The target was an ester cyclase from Chloroflexota.

Target sequence: MKAERTRKEDSMQDDARKALACLASEAINTKDLTLLDAHPGFWETRQVFPYLFIGFPDIQDTVEQQTCDGEWVTTRTTMRGTHTGPFMGLAASGKAVTMMTISLDQIIDGKVVEHFGMADWASALSMIGLIPPAPSDPKK

Starting minibinder sequence: MSADEYLRIMIDYAREGDVEALAELAKEIIETLRELGMDPEELKHAERKYEAAKTYGAIISLIIFLLASLKTVRKENEQ

Modelled complex:
Amino acid sequence: MKAERTRKEDSMQDDARKALACLASEAINTKDLTLLDAHPGFWETRQVFPYLFIGFPDIQDTVEQQTCDGEWVTTRTTMRGTHTGPFMGLAASGKAVTMMTISLDQIIDGKVVEHFGMADWASALSMIGLIPPAPSDPKK
Amino acid sequence: MSADEYLRIMIDYAREGDVEALAELAKEIIETLRELGMDPEELKHAERKYEAAKTYGAIISLIIFLLASLKTVRKENEQ
Repeated sequence: MKAERTRKEDSMQDDARKALACLASEAINTKDLTLLDAHPGFWETRQVFPYLFIGFPDIQDTVEQQTCDGEWVTTRTTMRGTHTGPFMGLAASGKAVTMMTISLDQIIDGKVVEHFGMADWASALSMIGLIPPAPSDPKK
Repeated sequence: MSADEYLRIMIDYAREGDVEALAELAKEIIETLRELGMDPEELKHAERKYEAAKTYGAIISLIIFLLASLKTVRKENEQ
């Protein structure tokens, strides 16, 4: 009985933490970086996203999967957009991009205090023709 | 060196598959950010990522972050 109540409370906290871990995706989808202001873990994200939004104004992010373990949430997403604006001084290519991301977020007292994200920029830059595809199997 | 120039150099090294040169470029950008007065805690973060980034993909993702930071720091210094 006590264990069942504790498990129910943990599930509600898990859902709240999962929602907070989606704030980066929501900022992408709405183009609203102010969603991240109260969450110190997103400081790196806030440096990159303005340039992402300029280069890929139609960028959208789909949350594919989340898992939660206590204060930690993992999130896997897929970003999709078109390179129609300048990116880091490079003229638009007009090419579509798909980029997977994986992040690990630490939530304490209703705030994302750490965000450890990895986005597959090598694939994205390859799709827009700036760099070659990632090295394949060495036997090739 | 501007962020645009660094990006073109990164592209050249990536086309050559030169992971070591990409790592040295990332290190050079970090030193440029230090000289321009990037926040010390943000620099520590960048240095930790540099020490961990051992693969082509990780180094490229690091360089994208560093170039965004460079554009931001230079814009702030102009104002």

All structures and outcomes were computed rather than measured, with each substitution's effect inferred from the predicted interface.

## Round 1: E42K and K71E

The binder substitutions E42K (helix 3) and K71E (helix 4) were together predicted to strengthen binding over the starting design. K42 still lay against target W43 but lacked the glutamate's hydrogen bond to Q47, which binder A68 and T72 now touched. E71 kept target Y51 and lost M88. Neither charge reversal could be credited alone, and both entered the reference, the best design so far.

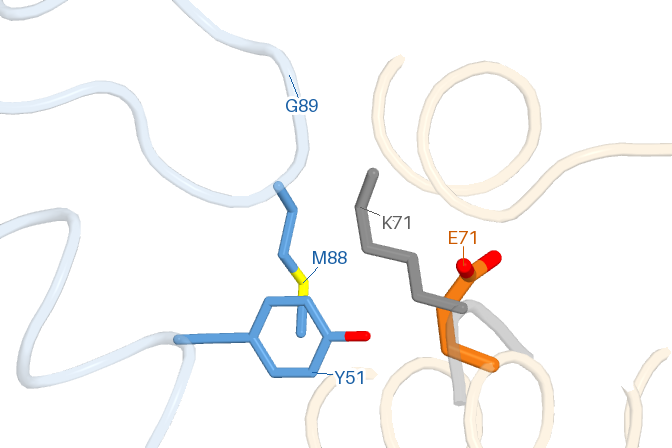
K71E beside target Y51, M88 and G89, with the old side chain in gray, the new in orange and target residues in blue. Here and below, any dashes link polar atoms that lie close in one sampled model; the discussion ignores those that don't recur across predictions.

## Round 2: L7M

With L7M in helix 1, the modelled interaction became stronger. Methionine retained the leucine's contacts with target M88 and L90 and also reached F87, while binder D4 gained a hydrogen bond to the target G89 backbone. The longer, flexible side chain probably fitted this hydrophobic loop more closely. M7 was carried forward.

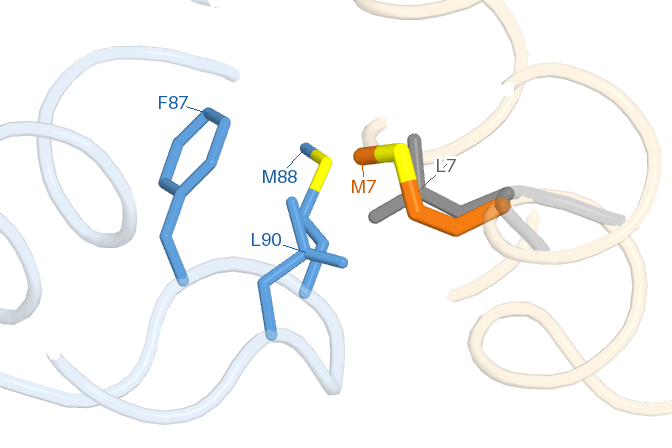
L7M beside target F87, M88 and L90.

## Round 3: I64W

I64W, in helix 4, was expected to reduce affinity greatly and was discarded. Isoleucine had rested against target F87, M88 and W121. Tryptophan added V48 and Y51, but binder D4 lost its hold on target G89. The bulky indole may have displaced the neighbouring loop, at a cost that extra contacts could not repay.

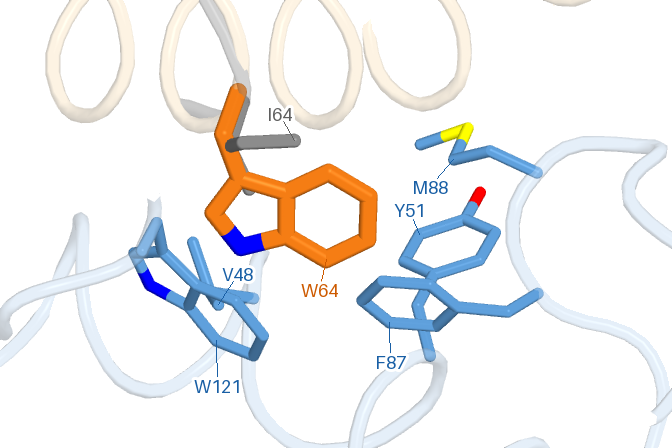
I64W among target V48, Y51, F87, M88 and W121.

## Round 4: K42R and I64R

Combining K42R with I64R made predicted binding far weaker, so the reference stood. R42 stayed on target W43. R64 kept target W121 and reached V48, hydrogen bonding to its backbone, but gave up F87 and M88. A charge in these hydrophobic surroundings was the likelier cause, although the substitutions were not separated.

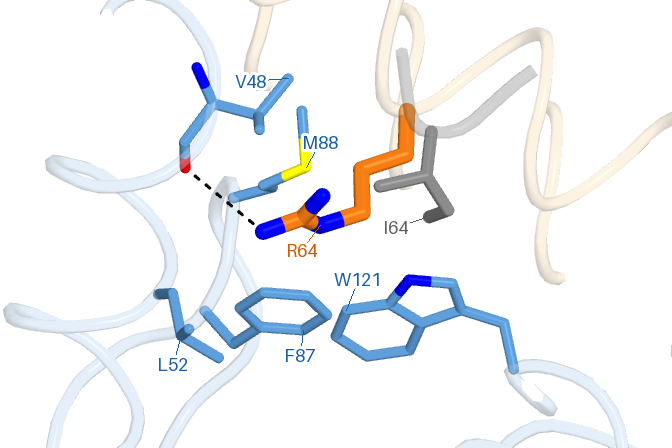
I64R among target V48, L52, F87, M88 and W121.

## Round 5: S61L and A68F

The helix 4 pair S61L and A68F came out far behind in the prediction and was dropped. Leucine traded the serine's hydrogen bond to the target A119 backbone for contact with M118 and W121. F68 extended to target F87, M88 and W121, while binder I64 lost F87 and M88. The missing hydrogen bond, crowding by the ring, or both could have been responsible.

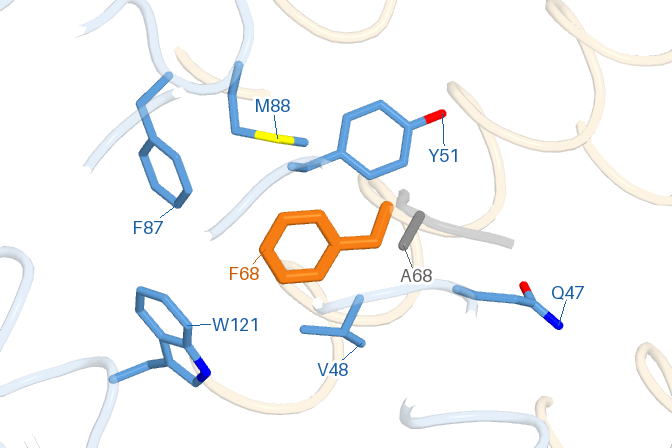
A68F among target Q47, V48, Y51, F87, M88 and W121.

## Round 6: A58S and I64L

A58S with I64L, both in helix 4, was predicted to weaken binding and was not kept. Serine lost the alanine's marginal contact with target M118. Leucine retained target W121 but not F87 or M88. Because leucine and isoleucine are isomers, this suggested that shape mattered at position 64, though A58S may have contributed.

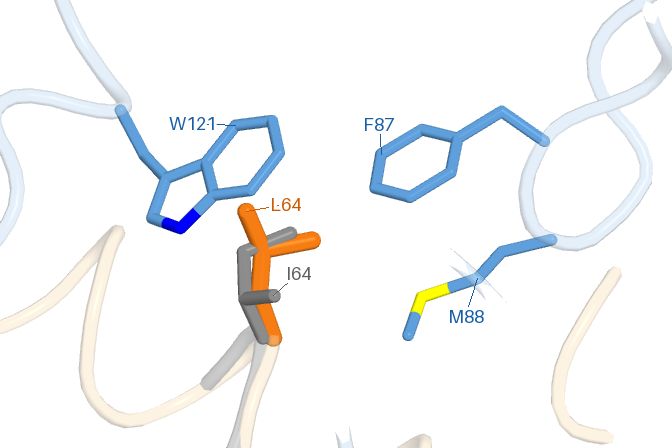
I64L beside target F87, M88 and W121.

## Round 7: A46K and E71K

A46K in helix 3, together with the reversion E71K, was expected to enhance affinity. Whereas alanine had made no consistent contact, K46 lay along target W43 and formed a salt bridge with E44. K71 regained target M88, plausibly through its longer aliphatic stem. Binder H45 also reached target F116, and binder K49 hydrogen bonded to the target G117 backbone. Both substitutions joined the reference, with their separate contributions unresolved.

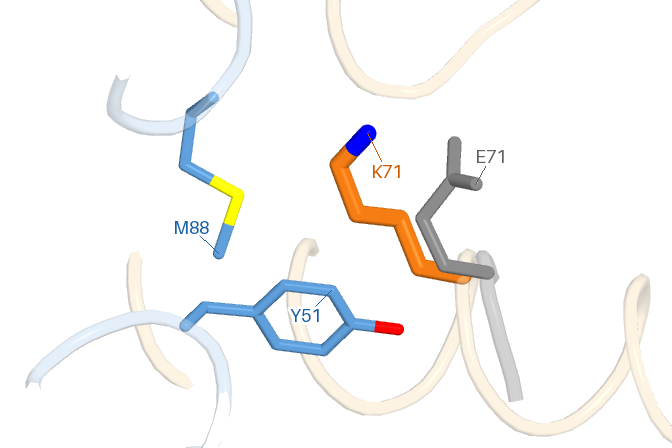
E71K beside target Y51 and M88.

## Round 8: K46A and F65Y

Predicted binding was essentially unchanged by K46A with F65Y (helix 4), and the reference was retained. A46 gave up target W43 and the E44 salt bridge, while Y65 kept target E44 and V48 but lost G117. The salt bridge therefore appeared dispensable, unless the tyrosine compensated for it.

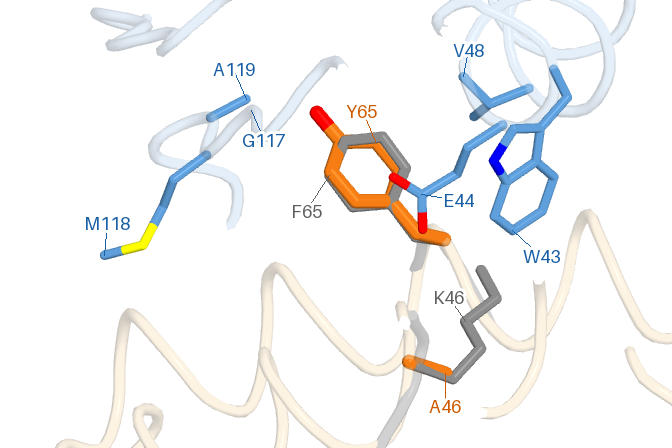
F65Y and K46A with target W43, E44, V48, G117, M118 and A119.

## Round 9: K42V and I64S

The modelled interaction became much weaker with K42V and I64S, and neither was adopted. V42 still touched target W43. S64 kept target W121 but lost F87, as did binder M7, and contacts shifted along helix 4. The small, polar serine probably left a hydrophobic space underfilled, although a cost from K42V could not be excluded.

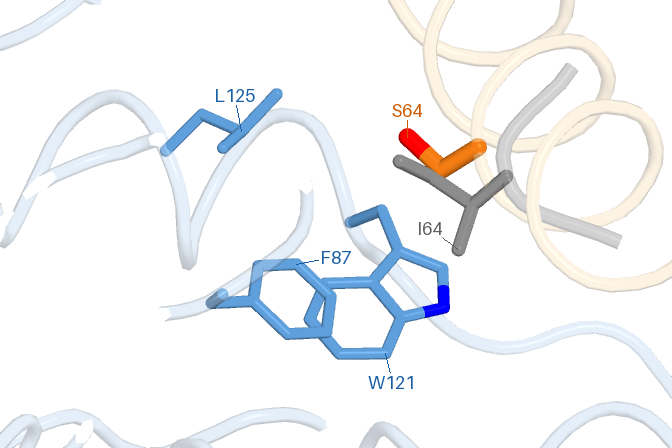
I64S beside target F87, W121 and L125.

## Round 10: A58Y and F65E

A58Y and F65E were together expected to reduce affinity sharply and were rejected. In the reference, A58 touched target M118, and F65 lay against target E44, V48 and G117. The variant could not be placed reliably, so its contacts were unknown. Tyrosine may have been too large, or glutamate may have sacrificed nonpolar packing while repelling target E44.

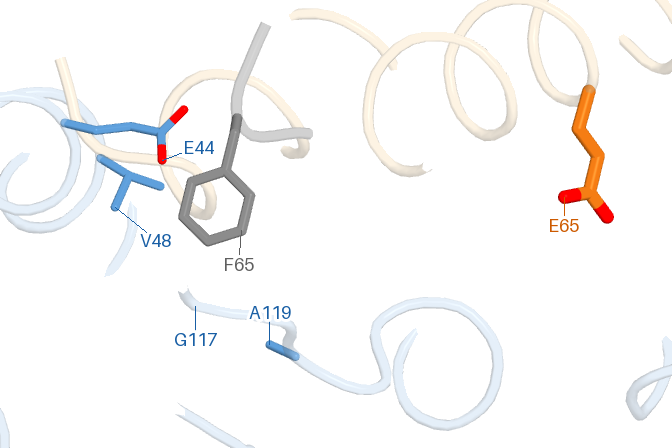
F65E, laid onto the reference pose, with target E44, V48, G117 and A119.

## Round 11: K46R and K71A

The variant carrying K46R and K71A fell far behind in the prediction and was set aside. The lysines had engaged target W43 and E44 (K46) and target Y51 and M88 (K71). No dependable complex emerged, leaving no new contacts to explain the result. Shortening residue 71 may have removed useful packing, but a poorly accommodated arginine was also possible.

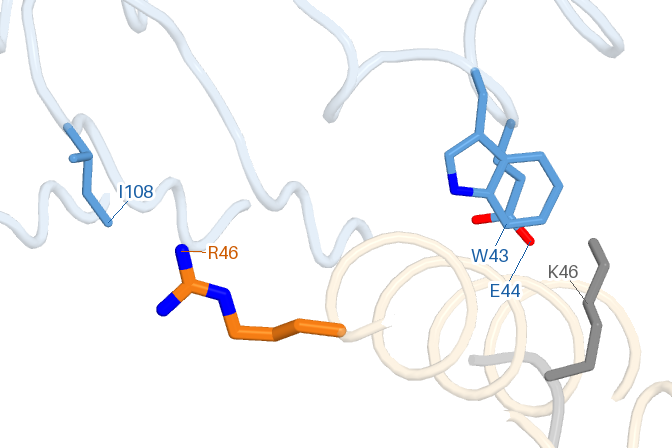
K46R, laid onto the reference pose, with target W43, E44 and I108.

## Round 12: H45K and I64M

Predicted binding was weaker with H45K (helix 3) and I64M, leaving the reference in place. Histidine had contacted target W43 and F116 and hydrogen bonded to E44, whereas lysine made only a salt bridge with target E114. M64 preserved contact with target F87 and W121, although binder M7 lost F87. The new charge pair may have been a poor exchange for the ring, or methionine may have fitted less snugly.

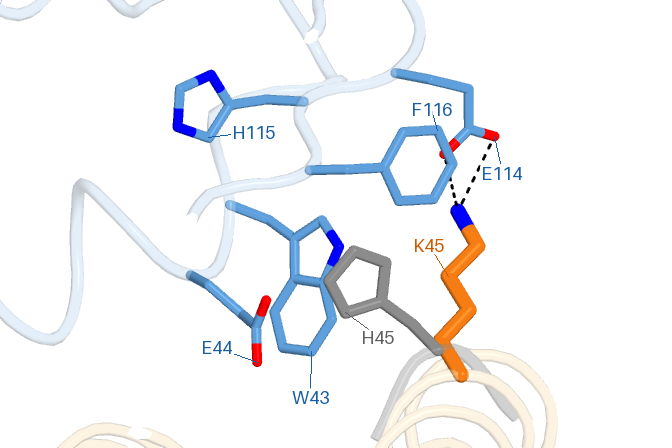
H45K among target W43, E44, E114, H115 and F116.

## Round 13: S69Y

On its own, S69Y in helix 4 was predicted to weaken binding greatly, and serine was retained. Its hydrogen bond to target Q47 gave way to tyrosine packing against Q47 and W43. Binder H45 and K46 both lost W43, and binder K49 lost its salt bridge with target E44. The ring seemed to intrude where helix 3 met the target.

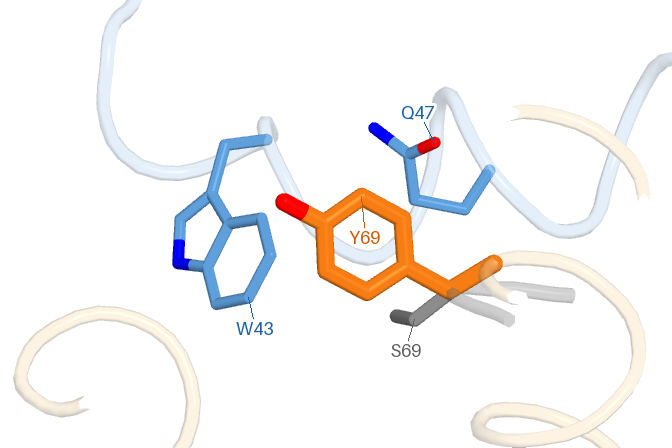
S69Y beside target W43 and Q47.

## Round 14: D4E and M7A

In helix 1, D4E with M7A weakened the modelled interaction and was not carried forward. E4 still touched target G89 but lost the backbone hydrogen bond and M88. A7 only grazed target M88, where methionine had spanned F87, M88 and L90. Either substitution could have loosened the fit to this loop.

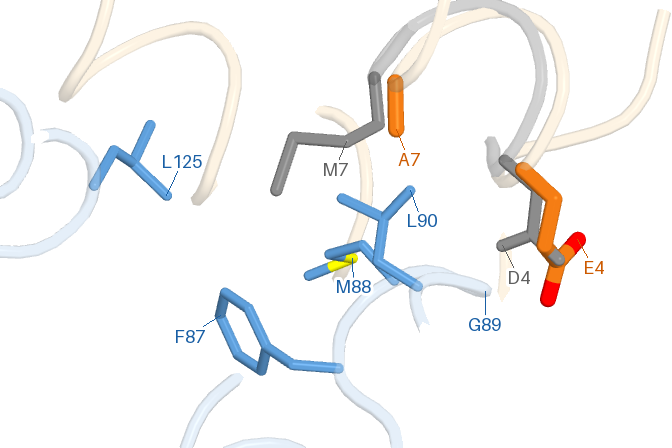
D4E and M7A with target F87, M88, G89, L90 and L125.

## Round 15: R48L

R48L, in helix 3, made predicted binding far weaker and was discarded. Arginine had only brushed target E114, and the variant had no reliable bound arrangement, so contacts did not explain the size of the effect. Longer-range attraction to the acidic residue was one possibility.

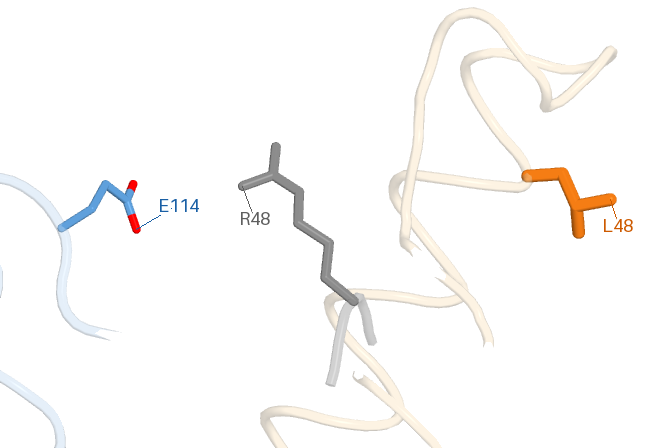
R48L, laid onto the reference pose, with target E114.

## Round 16: I11L and I64V

I11L (helix 1) with I64V came out about level in the prediction, and the reference stayed. L11 kept target L90 and L130 while exchanging I131 for L125. V64 maintained target F87 and W121. Valine shares isoleucine's β-branched, nonpolar shape, which may explain why it was tolerated.

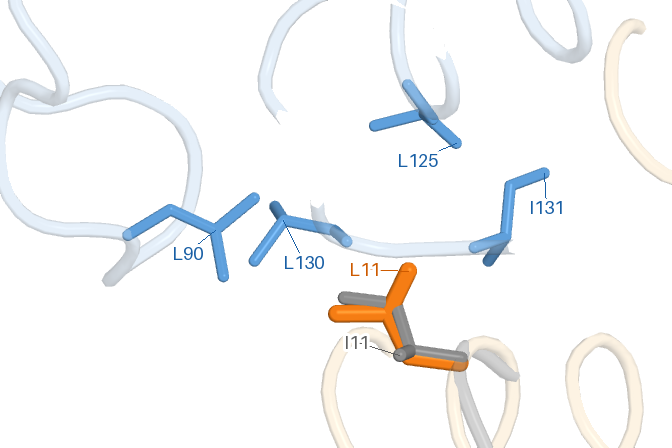
I11L among target L90, L125, L130 and I131.

## Final design and target preferences

The best design was the round 7 reference, which carried L7M, E42K and A46K, with K71 restored. Its interface was confidently modelled, and its predicted binding was far stronger than that of the starting design.

Final sequence: MSADEYMRIMIDYAREGDVEALAELAKEIIETLRELGMDPEKLKHKERKYEAAKTYGAIISLIIFLLASLKTVRKENEQ

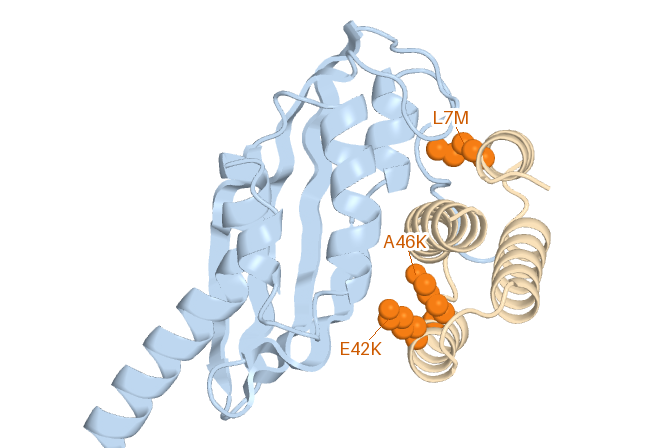
The final complex, with the target in pale blue, the binder in pale orange and the side chains from L7M, E42K and A46K as orange spheres.

The predictions favored closely fitting nonpolar side chains against target F87, M88, L90 and W121: methionine at binder position 7, isoleucine or leucine at 11, and isoleucine or valine at 64. Tryptophan at 64 was strongly disfavored, and pairs containing arginine, serine, leucine or methionine there also fell behind.

Around target W43, E44 and E114, the favored design presented a basic helix 3 with K42, H45, K46, R48 and K49. Of these, K46 seemed replaceable by alanine, whereas R48 mattered despite little contact. Paired substitutions also pointed to an aromatic residue at binder position 65, against target V48, and lysine at 71, against target Y51 and M88.

Finally, the predictions favored keeping the binder's short hydrogen-bonding residues D4, S61 and S69, which met target G89, A119 and Q47, respectively. They argued against bulk at position 69 and, on paired evidence only, at 58, 61 and 68. Larger side chains that gained contacts often did so at their neighbours' expense.